User: The target is a DNA-binding XRE family transcriptional regulator from Eubacteriales, possibly a single domain: MVARRLKELRTEHKLTQNDIAALLNISREAYCMYENQKRQLNYESLCILADYYHVTLDYLFGRSDRSDLTGPLGSEEKLLLEYYRAMDQRGRENVMGMAKVEYQRGIKRRDFPGPVI
The starting design is a 78-residue minibinder: MKEYEEAIEIARYLMKRYGNPDGEYYYRELRESYPSYLKNKDGEFGEMFREMFLETTEFNLRELRKLRRLLEELEAAQ

The predicted pose of the binder on its target:
């Protein structure tokens, strides 16, 4: 999982294996082994790459499928999460219902309620 | 090897005909992978380095073929 996502991120950023090896101060051959699942990258190196690519460790480890949602959260987004986490189940269901309706208006899908509705 | 030579040829074609920056990226990656393979192919982990070189080459060749097709189609639609 980690190796596949590292290869995808590197390719999307148009970087060679030499470029990443230089960033980590290791040989190309060492990085190639990590990217092909022959060895495990240490935690320090994973954090460096996560920061460089602006993704979370959760994404690298396959605990999240959404790399496009892993950038820094704005002030309003952080506040929305704080409110959501403080809500009871009824409140969370209402907010999710509203969010799904507005999201579907943006993609022109209006007839499907979410699984929790 | 034939796949490597084809991939290099396509990458150079895309750079020369279209000035395509992705063609330049793939060319760079392919050219950088080959010396590492040559250095290691006969060593203790030679089979592993051969496998990694082939995998890199086949992935890049597939991407280059797709990119060539797309660019030629866009040009023809002009």
């Amino acid at each position: 999982m980690v190796a596949r996502r590292l290869k995808e991120l590197r390719t999307e950023h148009k970087l060679t294996q030499n470029d990443i090896a230089a960033l980590l101060n290791i040989s190309r051959e060492a990085y190639c082994m990590y990217e092909n699942q022959k060895r495990q990258l240490n935690y320090e190196s994973l954090c460096i790459l996560a920061d460089y690519y602006h993704v979370t460790l959760d994404y690298l480890f396959g605990r999240s499928d959404r790399s496009d949602l892993t950038g820094p959260l704005g002030s309003e987004e952080k506040l929305l999460l704080e409110y959501y986490r403080a809500m009871d189940q009824r409140g969370r269901e209402n907010v999710m219902g509203m969010a799904k309706v507005e999201y579907q208006r943006g993609i022109k899908r209006r007839d499907f309620p979410g699984p929790v509705i | 090897m034939k796949e490597y030579e084809e991939a290099i040829e396509i990458a150079r074609y895309l750079m020369k005909r279209y000035g395509n920056p992705d063609g330049e990226y793939y060319y760079r990656e392919l050219r950088e992978s080959y010396p590492s393979y040559l250095k290691n192919k006969d060593g203790e982990f030679g089979e592993m380095f051969r496998e990694m070189f082939l995998e890199t080459t086949e992935f890049n060749l597939r991407e280059l073929r797709k990119l060539r097709r797309l660019l030629e189609e866009l040009e023809a639609a002009q």
Where do they meet?

Expert: The binder's second helix lies along target residues Lys14 to Asp19 and reaches target Arg10, Arg28 and Glu29. Its third helix covers target Cys32, Met33 and Lys38. All structures and binding outcomes here are computed, not measured.

User: What does the binder mutation Glu29→Trp do to affinity?

Expert: It reduces predicted affinity. Binder Glu29, in the second helix, forms salt bridges with target Arg10 and Arg28, touches Thr16 and hydrogen-bonds to the Gln17 backbone. Tryptophan yields no reliable pose, perhaps because its ring is too bulky here.

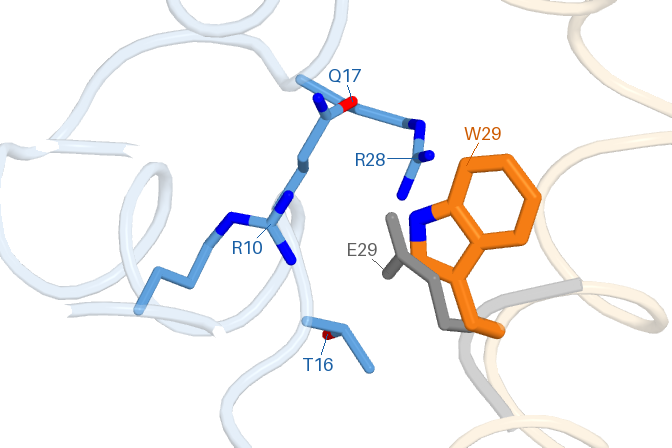
Glu29→Trp overlaid on the parent's pose, with the old side chain gray, the new one orange, and target Arg10, Thr16, Gln17 and Arg28 blue. Only one of the repeated predictions is pictured each time, with dashes for its possible hydrogen bonds; the text goes by what most predictions agree on, which may be fewer bonds.

User: Is Glu29→Asp predicted to improve on the parent?

Expert: Yes, greatly, and it becomes the parent. The shorter acid keeps only the contact with target Thr16, and binder Asp22 loses its salt bridge to target Lys14. However, binder Phe45, Met48 and Phe49 gain contacts with target Lys38, Asn36 and Cys32, respectively. A smaller residue may let the binder settle more closely against that patch.

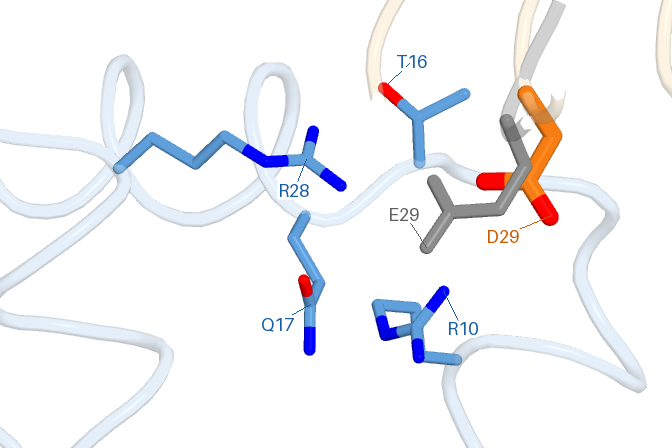
Glu29→Asp beside target Arg10, Thr16, Gln17 and Arg28.

User: True or false: Pro35→Glu would outperform the parent.

Expert: False, the two roughly tie in predicted binding, so the parent stays. Neither residue at this second-helix position keeps steady contact with the target.

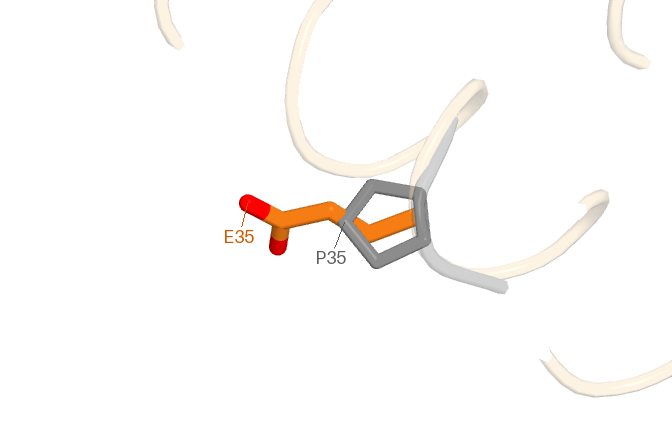
Pro35→Glu, with no target residue near enough to show.

User: Does Tyr26→Phe strengthen binding?

Expert: No, predicted binding gets much weaker. Binder Tyr26, in the second helix, only grazes target Lys14, yet removing its hydroxyl leaves no dependable pose. That faint contact does not explain the loss.

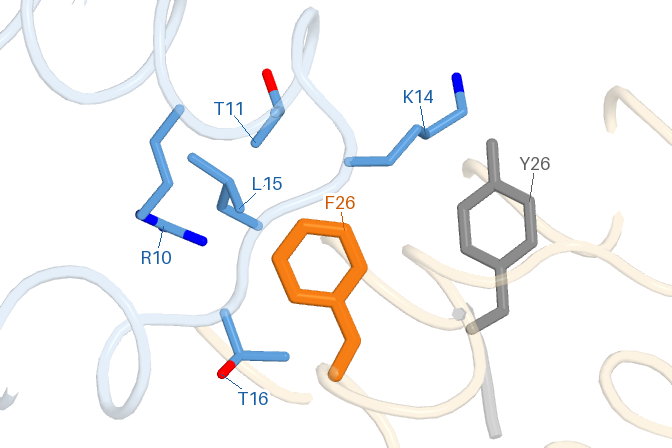
Tyr26→Phe overlaid on the parent's pose, near target Arg10, Lys14 and Leu15.

User: Estimate whether Met48→Asp improves, impairs or maintains binding.

Expert: It likely impairs binding severely. Binder Met48, in the third helix, rests against target Met33, Asn36 and Lys38. The variant cannot be placed confidently, plausibly because a short, charged group cannot replace methionine's nonpolar packing.

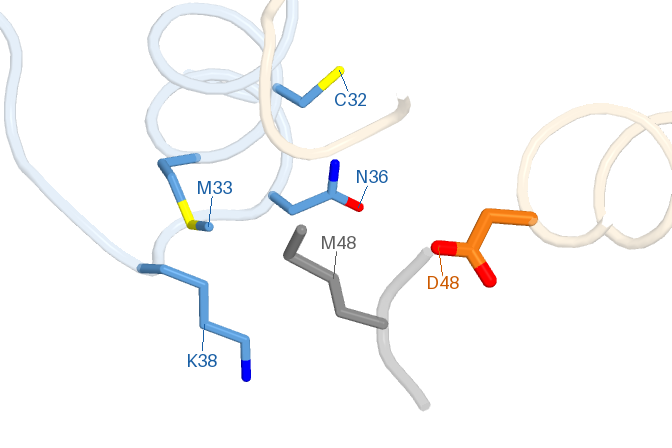
Met48→Asp overlaid on the parent's pose, near target Met33, Asn36 and Lys38.

User: What does Phe45→Leu do to affinity?

Expert: It reduces predicted affinity. From a binder loop, Phe45 lies against target Met33 and Lys38. Leucine reaches only Met33, and binder Phe49 loses its own contact with that residue, suggesting that the broader ring helps hold this cluster together.

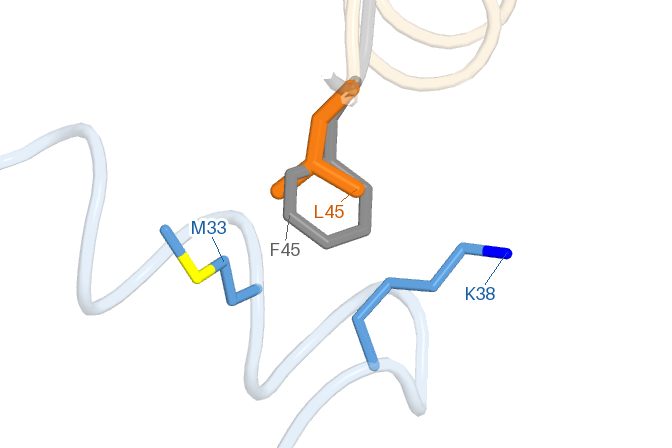
Phe45→Leu beside target Met33 and Lys38.

User: Is Ser36→Gln predicted to be an improvement?

Expert: No, a large step backward. Binder Ser36, in the second helix, touches target Arg28 and hydrogen-bonds to target Glu29. Glutamine can also donate hydrogen bonds, but it gives no trustworthy pose and may be too long for the gap.

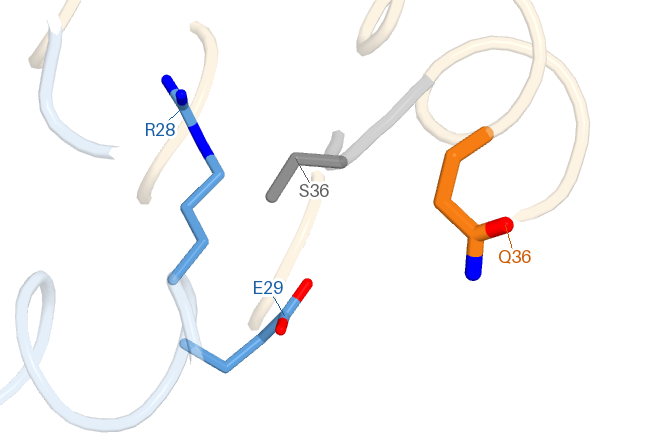
Ser36→Gln overlaid on the parent's pose, near target Arg28 and Glu29.

User: True or false: Glu32→Asp would outperform the parent.

Expert: False, it is predicted to underperform badly. Binder Glu32, in the second helix, hydrogen-bonds to target Thr16 and Asn18 and forms a salt bridge with target Arg28. Aspartate keeps the Asn18 bond but loses Thr16 and merely touches Arg28. Binder Tyr25 also loses its hydrogen bond to the target Leu15 backbone. The charge is unchanged, so reach appears to matter.

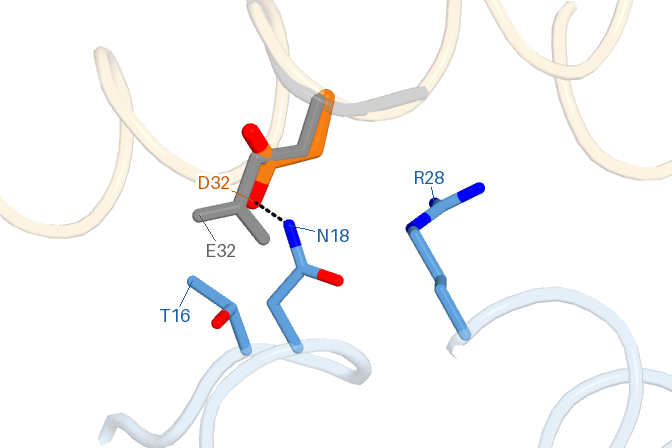
Glu32→Asp, with the parent overlaid on the variant's pose, near target Thr16, Asn18 and Arg28.

User: Does Met48→Leu strengthen binding?

Expert: No, predicted binding weakens sharply, with no reliable pose. Leucine is hydrophobic but branched, so fitting among target Met33, Asn36 and Lys38 may require methionine's slender, flexible chain.

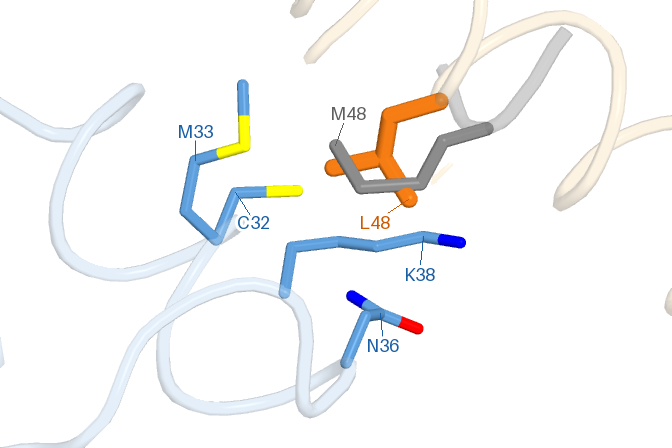
Met48→Leu beside target Cys32, Met33, Asn36 and Lys38.

User: Estimate how Glu32→Ser affects binding.

Expert: It likely impairs binding greatly, and the binder's placement becomes uncertain. Serine lacks the charge to pair with target Arg28 and is probably too short to bridge target Thr16 and Asn18.

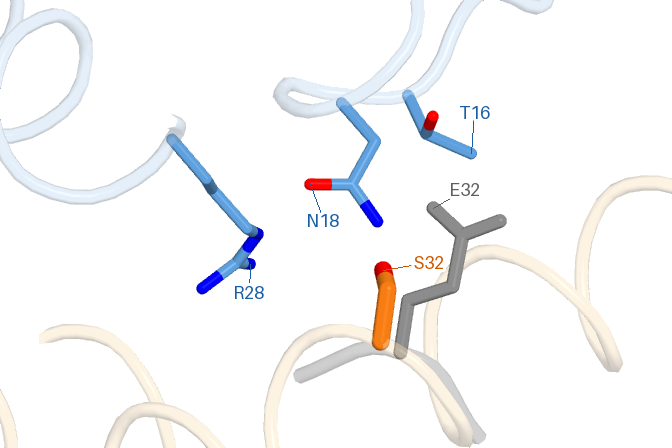
Glu32→Ser beside target Thr16, Asn18 and Arg28.

User: What does Phe49→Asp do to affinity?

Expert: It cuts predicted affinity steeply. Binder Phe49, in the third helix, covers target Glu29, Cys32 and Met33. Aspartate gives no dependable pose, presumably because it removes that nonpolar surface and brings a negative charge near target Glu29.

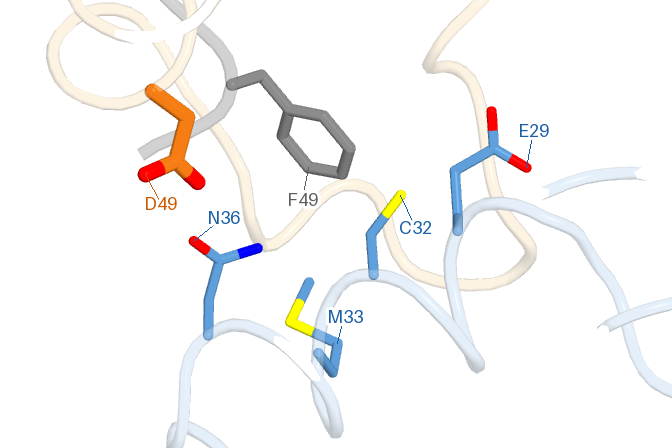
Phe49→Asp overlaid on the parent's pose, near target Glu29, Cys32 and Met33.

User: Is Phe45→Ser predicted to improve on the parent?

Expert: No, it is a major setback, without a confident placement. Small, polar serine offers little to replace the ring against target Met33 and Lys38. Together with leucine's milder loss, this suggests that the position needs ample nonpolar surface.

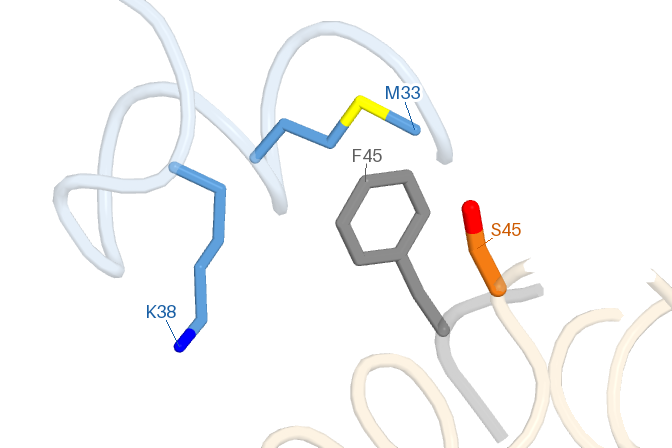
Phe45→Ser beside target Met33 and Lys38.

User: True or false: Met52→Asp would outperform the parent.

Expert: True, it is predicted to bind better and becomes the parent. Binder Met52, in the third helix, touches only target Cys32. Aspartate keeps that contact, packs against target Asn36 and hydrogen-bonds to both Gln17 and Asn36. These gains apparently outweigh the like charge of nearby target Glu35 and a lost hydrogen bond between binder Asn40 and target Glu29.

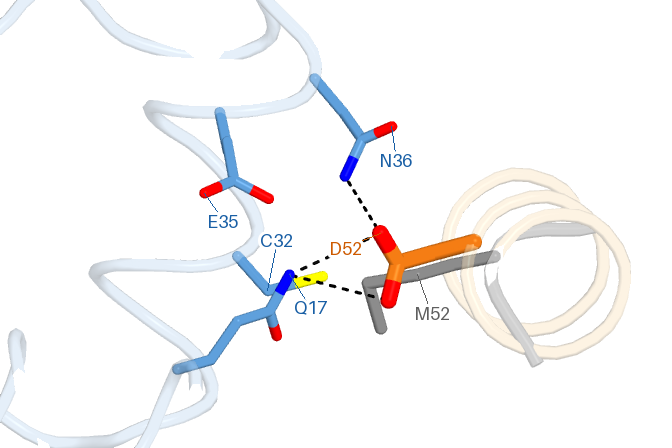
Met52→Asp beside target Gln17, Cys32, Glu35 and Asn36.

User: Does Met48→Phe strengthen binding?

Expert: No, predicted binding is far weaker, and no convincing pose emerges. In this parent, binder Met48 nestles among target Cys32, Met33, Asn36 and Lys38. A rigid ring probably cannot follow that contour.

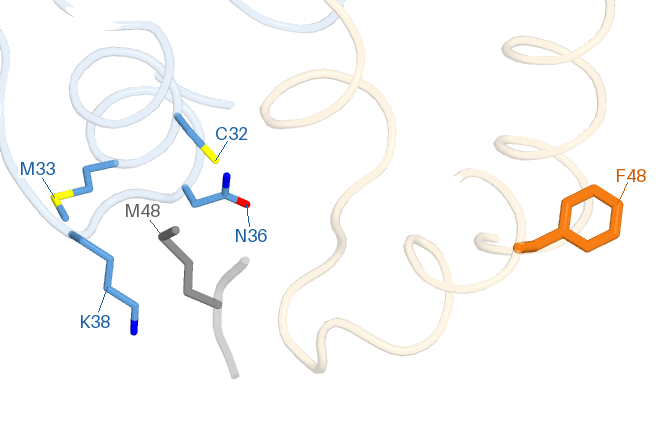
Met48→Phe overlaid on the parent's pose, near target Cys32, Met33, Asn36 and Lys38.

User: Estimate whether Asp52→Thr improves, impairs or maintains binding.

Expert: It likely impairs binding heavily, leaving the pose uncertain. Threonine may be unable to reproduce aspartate's hydrogen bonds to target Gln17 and Asn36. Methionine holds a pose without them, so threonine's branching near the backbone may also fit poorly.

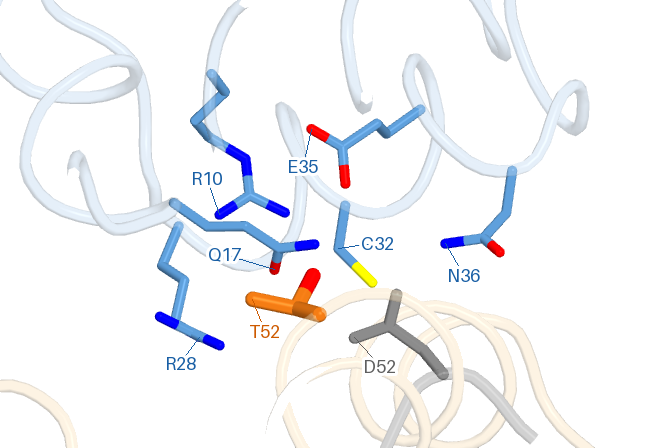
Asp52→Thr overlaid on the parent's pose, near target Gln17, Cys32, Glu35 and Asn36.

User: What does Gly23→Ala do to affinity?

Expert: It raises predicted affinity and is carried forward. Neither residue makes lasting contact with the target, though binder Asn40 regains its hydrogen bond to target Glu29. Alanine favors helices more than glycine does, so it may steady the second helix.

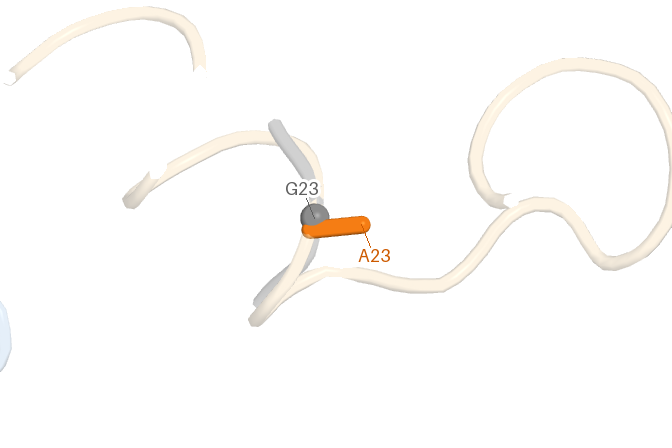
Gly23→Ala, with no target residue near enough to show.

User: Is Asp52→Met predicted to improve on this parent?

Expert: No, a step backward. Methionine still touches target Cys32 but gives up the hydrogen bonds to Gln17 and Asn36, and binder Met48 loses contact with target Cys32. This supports the idea that aspartate's advantage comes from its polar bonds.

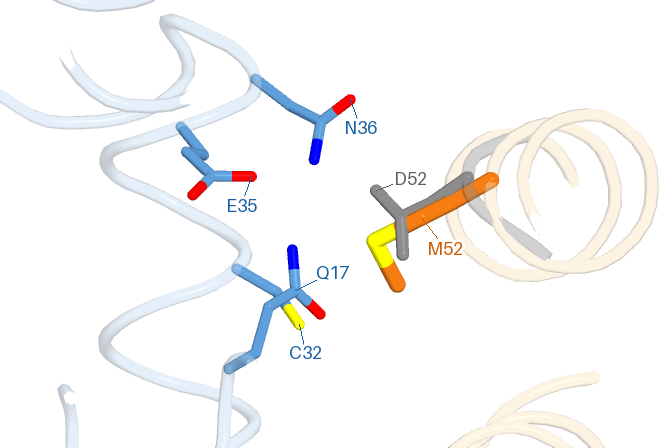
Asp52→Met beside target Gln17, Cys32, Glu35 and Asn36.

User: True or false: Glu32→Tyr would outperform the parent.

Expert: False, it is expected to underperform. Tyrosine lies against target Thr16 and Asn18 without glutamate's hydrogen bonds or its salt bridge to target Arg28. Binder Asn40 also loses its bond to target Glu29. Packing alone seems only a partial substitute.

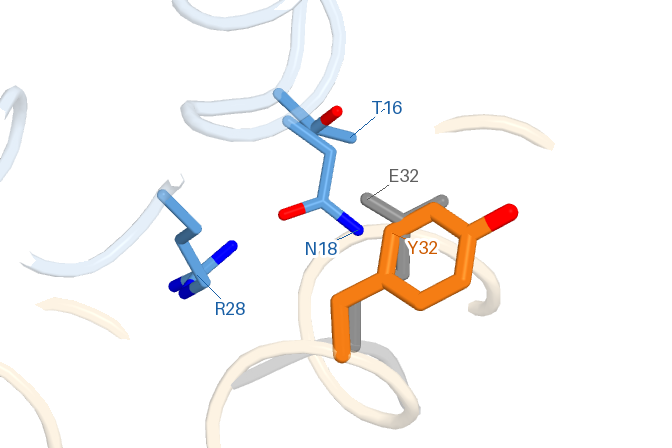
Glu32→Tyr beside target Thr16, Asn18 and Arg28.

User: Does Tyr25→Trp strengthen binding?

Expert: No, predicted binding gets much weaker. Binder Tyr25, in the second helix, lies along target Lys14, Leu15 and Thr16 and hydrogen-bonds to the Leu15 backbone. Tryptophan loses that bond and the Thr16 contact. Binder Asp22 gains a salt bridge to target Lys14, and binder Phe59 now touches target Thr11, but these apparently cannot compensate.

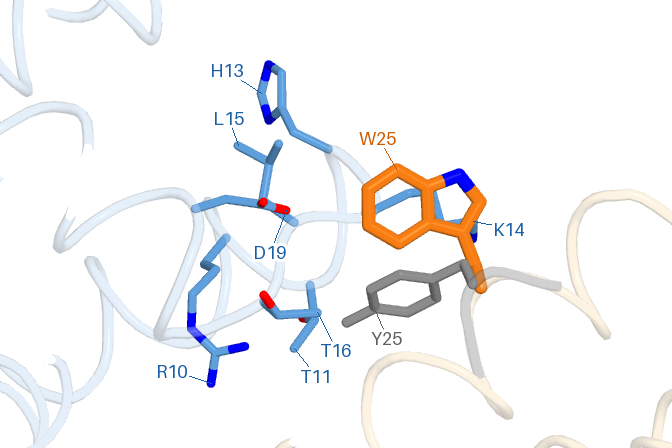
Tyr25→Trp beside target Thr11, Lys14, Leu15 and Thr16.

User: Which design is best overall?

Expert: The Gly23→Ala/Glu29→Asp/Met52→Asp variant, which has a confidently modelled interface and is predicted to bind far better than the start.
Its sequence is: MKEYEEAIEIARYLMKRYGNPDAEYYYRDLRESYPSYLKNKDGEFGEMFREDFLETTEFNLRELRKLRRLLEELEAAQ

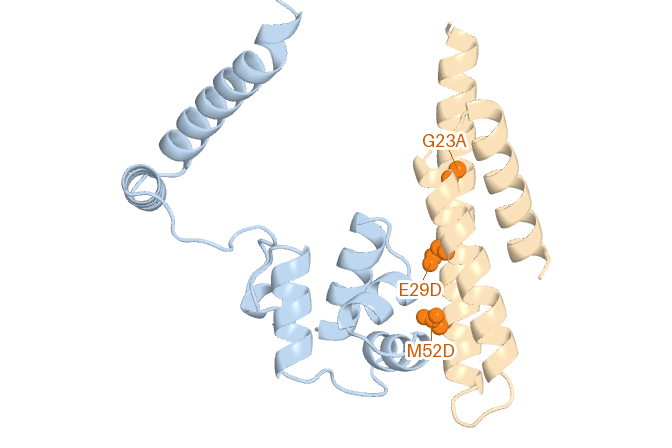
The final complex, with the target pale blue, the binder pale orange and the side chains that differ from the start as orange spheres.

User: What does this target want from a binder?

Expert: Along the binder's second helix, the predictions favor polar groups of particular lengths: Tyr25 for the target Leu15 backbone, Glu32 for target Thr16, Asn18 and Arg28, and small Ser36 for target Glu29. They also prefer a short aspartate at binder position 29, alanine at 23 and tyrosine at 26.

Around target Met33, they favor a hydrophobic binder cluster of aromatic Phe45 and Phe49 with flexible Met48. At its edge, binder Asp52 supplies hydrogen bonds to target Gln17 and Asn36.

They disfavor polar replacements within that cluster, branched or aromatic residues at binder position 48, threonine at 52, shorter or uncharged residues at 32, and extra bulk at 25, 29 or 36.